Client: My target is an EAL domain-containing protein from Actinomycetes: MTDRERARDILTQLRETGIRIAVDDFGTGYSSLAYLRDLPIDELKLDRSFIFPMADDARAAALVSSIIDLAHSLGMSAVAEGVEDAVAYDELVRYGCEQAQGFHLSRPLPVAELDAWLVRRRAAVATG

The starting design is a 66-residue minibinder: PPPNFGAVDILVRIDGDRMTVTVSGPLDAASVRGVRLAVRFIKENFPVESSMAIEDGHVYVRLRRR

Folding the sequences together gives this model.
Amino acid sequence: MTDRERARDILTQLRETGIRIAVDDFGTGYSSLAYLRDLPIDELKLDRSFIFPMADDARAAALVSSIIDLAHSLGMSAVAEGVEDAVAYDELVRYGCEQAQGFHLSRPLPVAELDAWLVRRRAAVATG
Amino acid sequence: PPPNFGAVDILVRIDGDRMTVTVSGPLDAASVRGVRLAVRFIKENFPVESSMAIEDGHVYVRLRRR
């Protein structure tokens, strides 16, 4: 049995108990697509290095869209990290991203709840 | 949702052929028990080294292949 096959068996059994499994920091190093295909992953987290440039770079935005599509094709949901501006937020809504996390948030939120957070942050900056 | 583990999460980080697994949960008794059980299950089935940290009211157990 390969290490990948053993990991799949272990993670499958843990997932069957109700634990959700996420892949973290996707795309920041060499990430094996074979692992993504073979492991029972529920959630793909896009590192902030992908999110930060998307507001100003159409190629960066297209890459994020493609990764979200890949996650969905493999039956995973997507979480975007480092969402701090409205342009990135609007693009992620358009791409169907399920959750997002900003620098000041300790955990991901549904994208609809993040919108309310960004409005409050913008208002706080304007008054302070 | 499983009623007996509390809030337990697993994060997988993949770098080439290497995989790191982090099991985490908040510090309430049910969640800590769930983290311990998940970690024990992984260690019984896969030869891993483990380390533990506590940060922001959560326990994190990082597991790497030996």
């Amino acid at each position: 049995m390969t290490d990948r096959e053993r990991a799949r068996d272990i993670l499958t059994q843990l997932r069957e108990t109700g634990i959700r499994i996420a892949v973290d920091d996707f795309g920041t190093g060499y990430s094996s697509l074979a692992y993504l295909r073979d492991l029972p992953i529920d959630e793909l987290k896009l590192d902030r290095s992908f999110i930060f440039p998307m507001a100003d770079d159409a190629r960066a935005a297209a890459l994020v869209s493609s990764i979200i599509d890949l996650a969905h094709s493999l039956g995973m949901s997507a979480v975007a990290e480092g969402v701090e501006d409205a342009v990135a937020y609007d693009e992620l809504v358009r791409y169907g991203c399920e959750q997002a996390q900003g620098f000041h948030l300790s955990r991901p939120l549904p994208v609809a709840e993040l919108d309310a957070w960004l409005v409050r942050r913008r208002a706080a900056v304007a008054t302070g | 949702p499983p009623p007996n583990f509390g809030a337990v999460d697993i994060l997988v980080r993949i770098d080439g052929d290497r995989m790191t697994v982090t099991v985490s949960g908040p510090l309430d008794a049910a969640s800590v028990r769930g983290v311990r059980l998940a970690v024990r299950f992984i260690k019984e089935n896969f030869p891993v080294e483990s380390s533990m940290a506590i940060e922001d009211g959560h326990v994190y157990v990082r597991l790497r292949r030996r």

What does the site look like?

Consultant: The binder's first strand pairs with the target's backbone at Arg20, Ala22 and Asp24. Alongside, a target helix presents Ala7, Ile10, Leu11 and Leu14, with Tyr35 on another helix. All structures and outcomes here are computed, not measured. Each design is compared with the best so far, the reference.

Client: Do Val8 to Tyr and Asp15 to Leu confer improved recognition of the target?

Consultant: No, predicted recognition worsens. In the reference, binder Val8 rests against target Ile19, while Asp15 grazes target Tyr30. This design cannot be placed reliably, so its contacts offer no explanation, and neither mutation is kept.

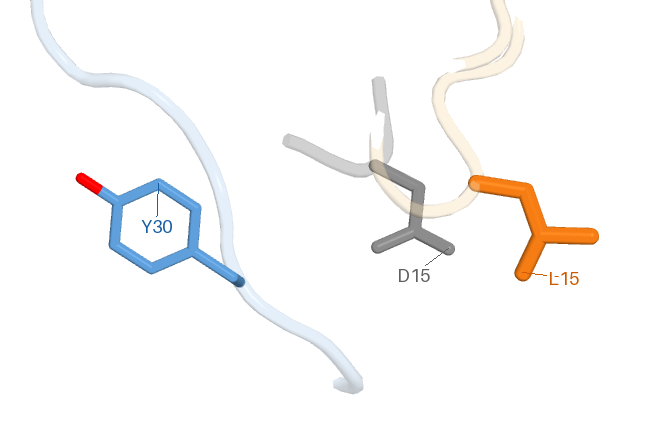
Asp15 to Leu near target Tyr30, overlaid on the reference pose, with the old side chain gray, the new one orange and the target blue. Throughout, dashed lines are the polar contacts of just the one model drawn; the description keeps to bonds found in a majority of the models.

Client: I'd welcome your opinion on whether Ile14 to Pro with Val21 to Phe pushes affinity up or down.

Consultant: Up, by prediction. Binder Pro14 keeps isoleucine's contact with target Tyr35, and Phe21 reaches target Leu11, where valine had no lasting contact. Binder Ile10 also gains target Leu11, and Met19 gains target Tyr35. The larger ring plausibly fills a hydrophobic gap, though the mutations share the credit. This becomes the reference.

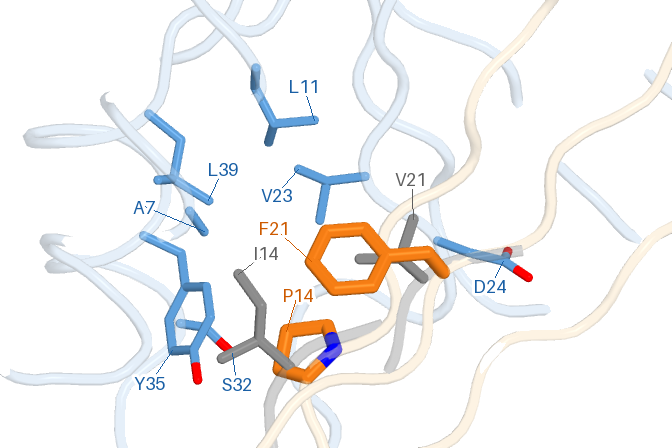
Ile14 to Pro and Val21 to Phe, with target Ala7, Leu11, Tyr35 and their neighbours.

Client: Tell me plainly whether Val8 to Leu with Arg65 to Lys helps or harms binding.

Consultant: It harms predicted binding. Binder Val8 lies against target Ile19, and Arg65 forms a salt bridge with target Asp3. Both mutations preserve the general chemistry, yet no dependable pose emerges to show which is responsible. The reference stands.

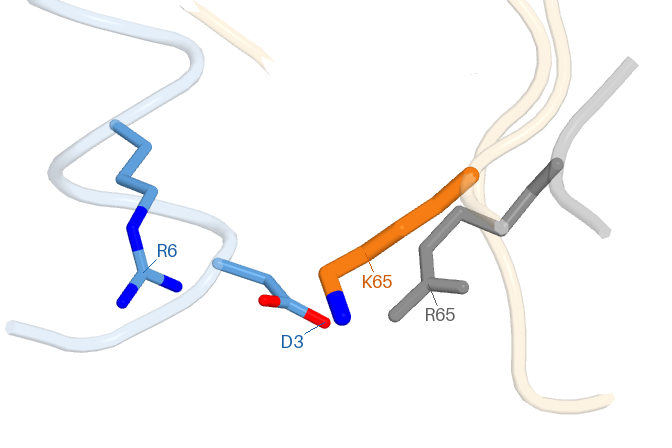
Arg65 to Lys, with target Asp3 and Arg6.

Client: Do Ile10 to Thr and Arg18 to Asn impair binding?

Consultant: Yes, modelled binding is severely impaired. Binder Ile10 nestles among target Leu11, Leu14, Ile19 and Ile21, while Arg18 makes a backbone hydrogen bond to target Tyr35. The new pose is uncertain, but a smaller, polar threonine probably suits that oily pocket poorly. Both mutations are dropped.

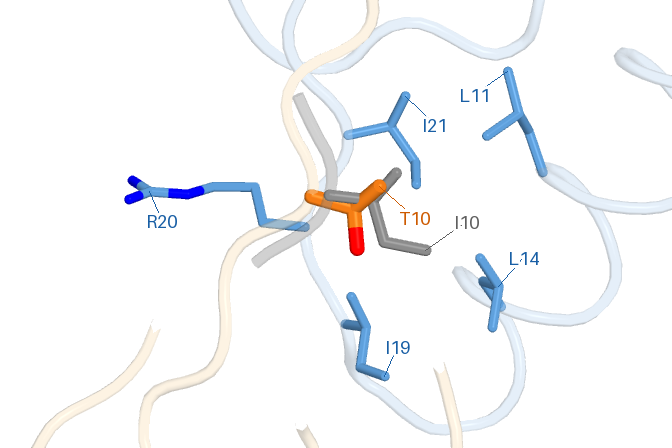
Ile10 to Thr, with target Leu11, Leu14, Ile19 and Ile21.

Client: Do Ile10 to Met and Arg65 to Lys give better affinity than the reference has?

Consultant: No, poorer affinity is predicted, without a trustworthy pose. Flexible methionine may fit the pocket around target Leu14 and Ile21 less snugly than branched isoleucine. However, binder Lys65, replacing the partner of target Asp3, also appears in an earlier unsuccessful design, so the blame stays unresolved.

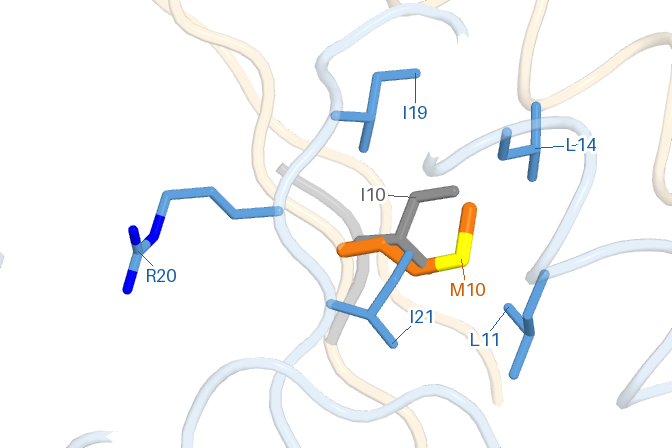
Ile10 to Met, with target Leu11, Leu14, Ile19 and Ile21.

Client: Do Asp17 to Thr and Phe46 to Asn weaken or strengthen binding?

Consultant: They are expected to weaken it greatly. Binder Asp17 only brushes target Asp3, whereas Phe46 covers Asp3, Arg6, Ala7 and Ile10 on the target helix. Trading that broad ring for a small amide is the likelier cause, although the new contacts cannot be determined.

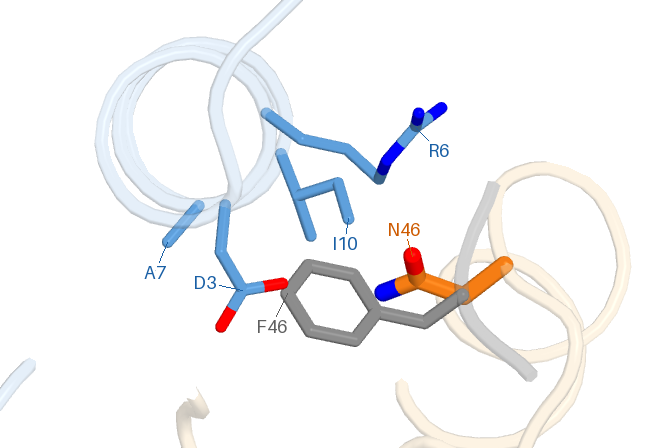
Phe46 to Asn, with target Asp3, Arg6, Ala7 and Ile10.

Client: Do Phe41 to Tyr and Phe46 to Asn confer improved recognition?

Consultant: No, computed recognition worsens sharply, again with no settled pose. Binder Phe41 lies on target Ile10, Gln13 and Leu14, along the helix that Phe46 covers. Both designs carrying Asn46 fare very badly, which suggests the ring at 46 matters and leaves the effect of tyrosine's hydroxyl unknown.

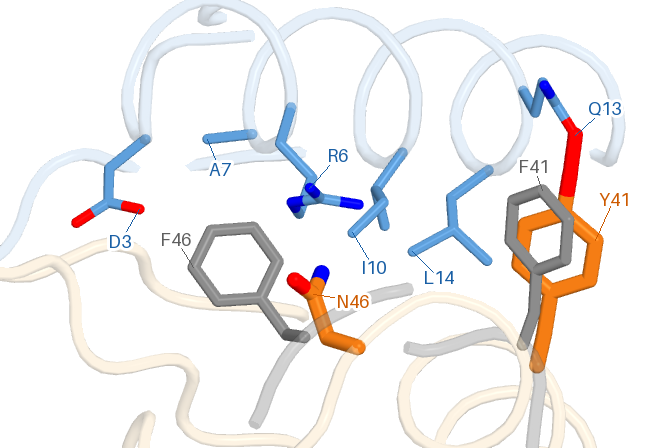
Phe41 to Tyr and Phe46 to Asn, with target Arg6, Ala7, Ile10, Gln13 and Leu14.

Client: In your opinion, does Arg13 to Ser with Asp17 to Glu push affinity up or down?

Consultant: Down, in the prediction. Binder Arg13 forms salt bridges with target Asp24 and Asp25, but serine merely skims target Tyr30. Glu17, like aspartate, hardly meets target Asp3. The pose also shifts: binder Gly6 and Val8 now pair with the backbone of target Arg20 and Ala22, and binder Ile10 loses target Leu14, Ile19 and its hydrogen bond to Arg20. A positive side chain at 13 may help hold the strand in register.

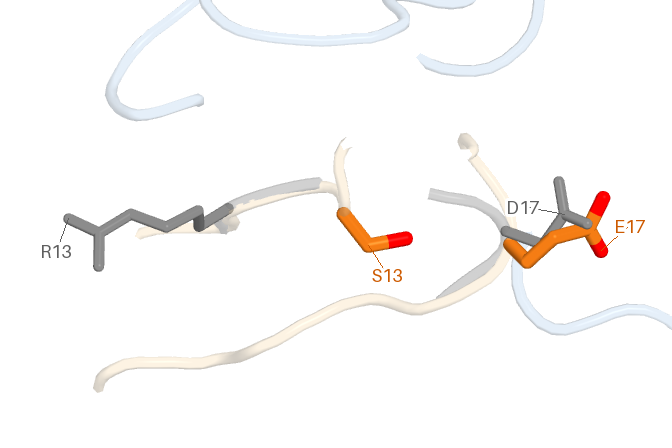
Arg13 to Ser and Asp17 to Glu, with the old binder laid onto the new pose and no target residue near enough to draw.

Client: Tell me plainly whether Val8 to Trp with Pro14 to Met helps or harms.

Consultant: It harms predicted binding badly. Binder Val8 and Pro14 sit against target Ile19 and Tyr35 respectively, and their replacements cannot be located with confidence. Tyrosine, leucine and tryptophan at 8 all appear in poorer designs, hinting at limited room, though each comes with another mutation.

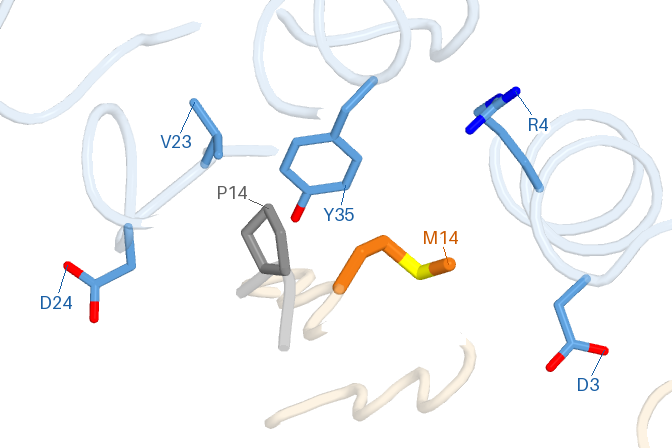
Pro14 to Met, with target Val23, Asp24, Tyr35 and their neighbours.

Client: Do Asp9 to Arg and Phe41 to Arg impair binding?

Consultant: No, they greatly improve modelled binding. Binder Asp9 scarcely reaches target Ile19 and Arg20. Arg9 lies along that Arg20, despite their like charges, and forms a salt bridge with target Glu43. Binder Arg41 keeps target Leu14 but gives up Ile10 and Gln13. Elsewhere, binder Phe5 gains a backbone hydrogen bond with target Thr17, while Met19 and Leu37 gain target Asp3 and Leu14 respectively. The new salt bridge is a plausible cause, but neither mutation is tested alone. Both enter the reference.

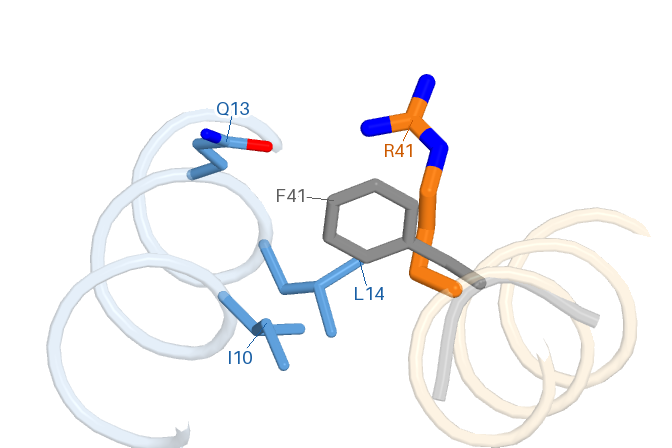
Phe41 to Arg, with target Ile10, Gln13 and Leu14.

Client: Do Asp17 to Ala and Arg41 to Lys give better affinity than this reference?

Consultant: No, predicted affinity is about equal. Binder residue 17 stays at the fringe of target Asp3, and Lys41 leans on target Leu14 as arginine does, presumably through the hydrocarbon stem they share. The reference is unchanged.

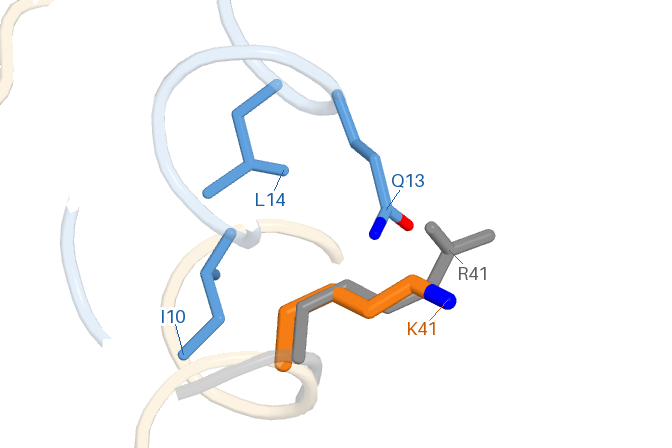
Arg41 to Lys, with target Ile10, Gln13 and Leu14.

Client: Do Val8 to Ala and Ile10 to Val weaken or strengthen binding?

Consultant: They weaken computed binding. Binder Ala8 loses valine's packing against target Ile19 and its backbone bond to Arg20. Binder Val10 keeps the strand pairing and target Leu11 and Ile21, but no longer reaches Leu14 or Ile19. Binder Phe5 also loses its bond to target Thr17, and Met19 its contact with target Asp3. The shorter side chains seem to underfill the site, and neither is kept.

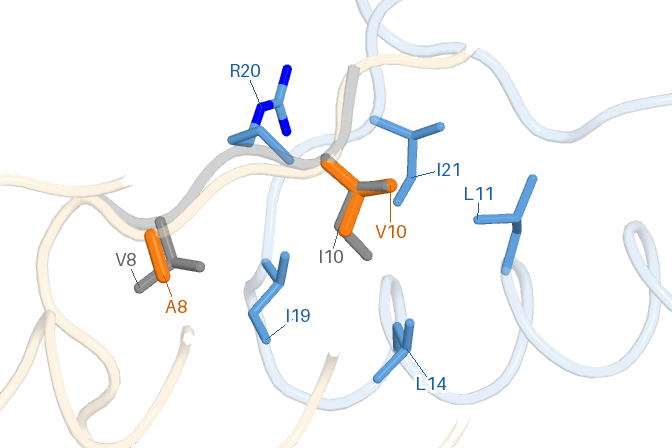
Ile10 to Val and Val8 to Ala, with target Leu11, Leu14, Ile19, Arg20 and Ile21.

Client: Do Arg41 to Val and Arg65 to Ile confer improved recognition?

Consultant: Yes, predicted recognition improves. Binder Val41 holds target Leu14 and adds Ile10, a sensible match of nonpolar surfaces. Ile65 gives up the salt bridge with target Asp3, but binder Arg18 takes it over. Binder Arg13 also settles against target Asp24, and Asp56 gains a backbone hydrogen bond to target Arg107. Either mutation could be responsible, and both join the reference.

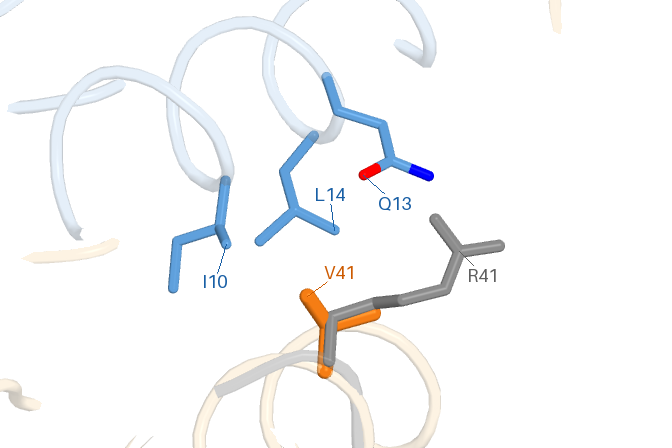
Arg41 to Val, with target Ile10, Gln13 and Leu14.

Client: I'd welcome your view on whether Pro3 to Ile with Leu11 to Val moves affinity up or down.

Consultant: Neither direction, it seems from the prediction. Binder residue 3 only grazes target Thr17 either way. Binder Val11 keeps target Asp24 but loses Ala22 and Lys45, and Asp56 loses its hydrogen bond to target Arg107. Those contacts appear to count for little. The reference stays.

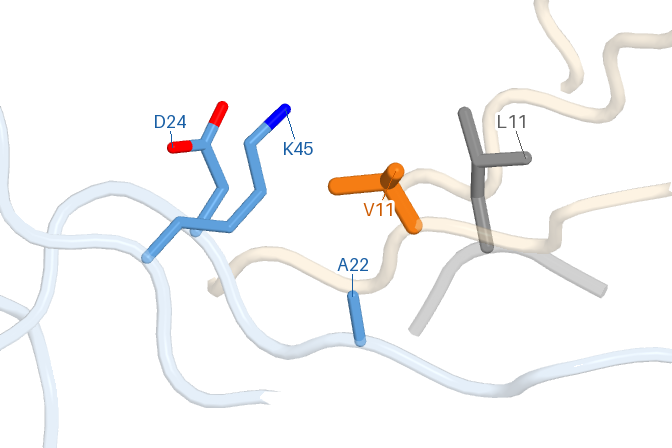
Leu11 to Val, with target Ala22, Asp24 and Lys45.

Client: Plainly, does Arg13 to Lys with Leu37 to Val help or harm?

Consultant: Neither, really, as modelled. Binder Lys13 stays against target Asp24 and adds a salt bridge to Asp25, consistent with a positive charge suiting this acidic patch. The shorter Val37 nearly loses target Leu14, and binder Asp56 loses its hydrogen bond and salt bridge to target Arg107. Gains and losses may cancel, and the mutations are not carried forward.

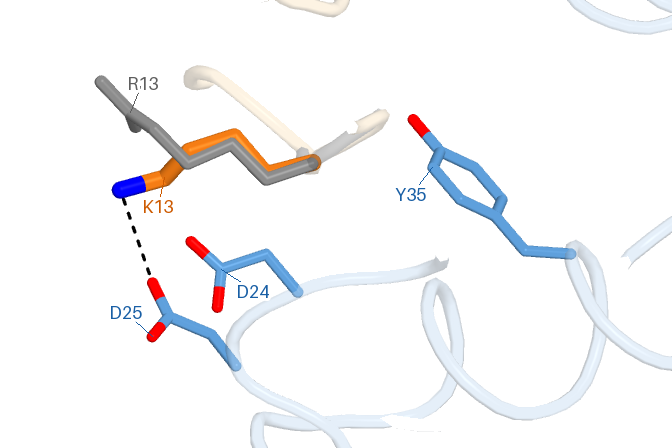
Arg13 to Lys, with target Asp24, Asp25 and Tyr35.

Client: Do Met19 to Tyr and Ala38 to Met impair binding?

Consultant: Yes, predicted binding is heavily impaired. Binder Tyr19 keeps methionine's contacts with target Asp3, Arg4, Ala7 and Tyr35 and adds Leu39, while Met38 keeps target Leu14 and adds Ile19. Yet binder Val8 loses its backbone bond to target Arg20, binder Ile10 loses target Ile21, and Val12 loses target Tyr35. The extra bulk may prise the central strand away.

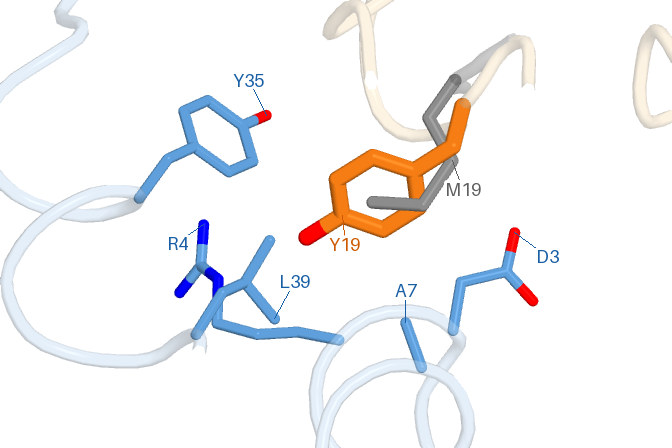
Met19 to Tyr, with target Asp3, Arg4, Ala7, Tyr35 and Leu39.

Client: Which design ranks best overall?

Consultant: The one carrying Asp9 to Arg, Ile14 to Pro, Val21 to Phe, Phe41 to Val and Arg65 to Ile. Its interface is confidently modelled, and it is predicted to bind far better than the start: PPPNFGAVRILVRPDGDRMTFTVSGPLDAASVRGVRLAVRVIKENFPVESSMAIEDGHVYVRLRIR

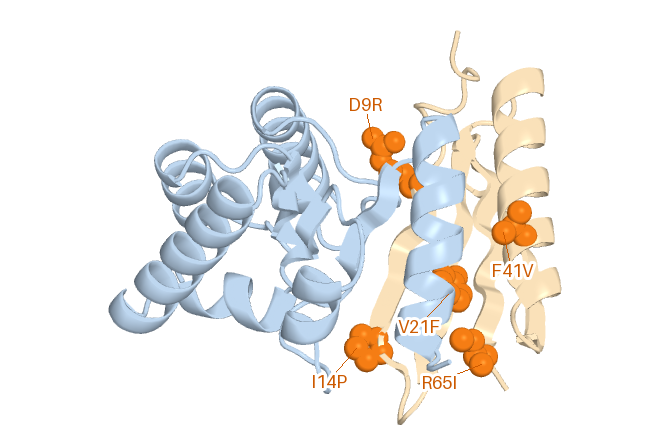
The final complex, with the target pale blue, the binder pale orange and side chains that differ from the start as orange spheres.

Client: So what does this target want from a binder?

Consultant: The predictions favor a strand, binder residues 8 to 12, paired with the target's backbone from Arg20 to Asp24, with compact Val8 against target Ile19 and binder Ile10 filling the hydrophobic pocket. They favor positive side chains at binder 9 and 13, facing target Glu43 and Asp24, and Pro14 against target Tyr35. Over the target helix, they favor the binder's aromatic Phe21 and Phe46, flexible Met19 and small, nonpolar Ala38 and Val41.

Binder positions 3, 11, 17, 37 and 41 appear to allow some variety, and 65 needs no charge. Because the mutations come in pairs, these preferences are inferences, but the predictions argue against resizing binder Val8, replacing Ile10, putting a small polar residue at 13 or 46, or adding bulk at 19 and 38 together.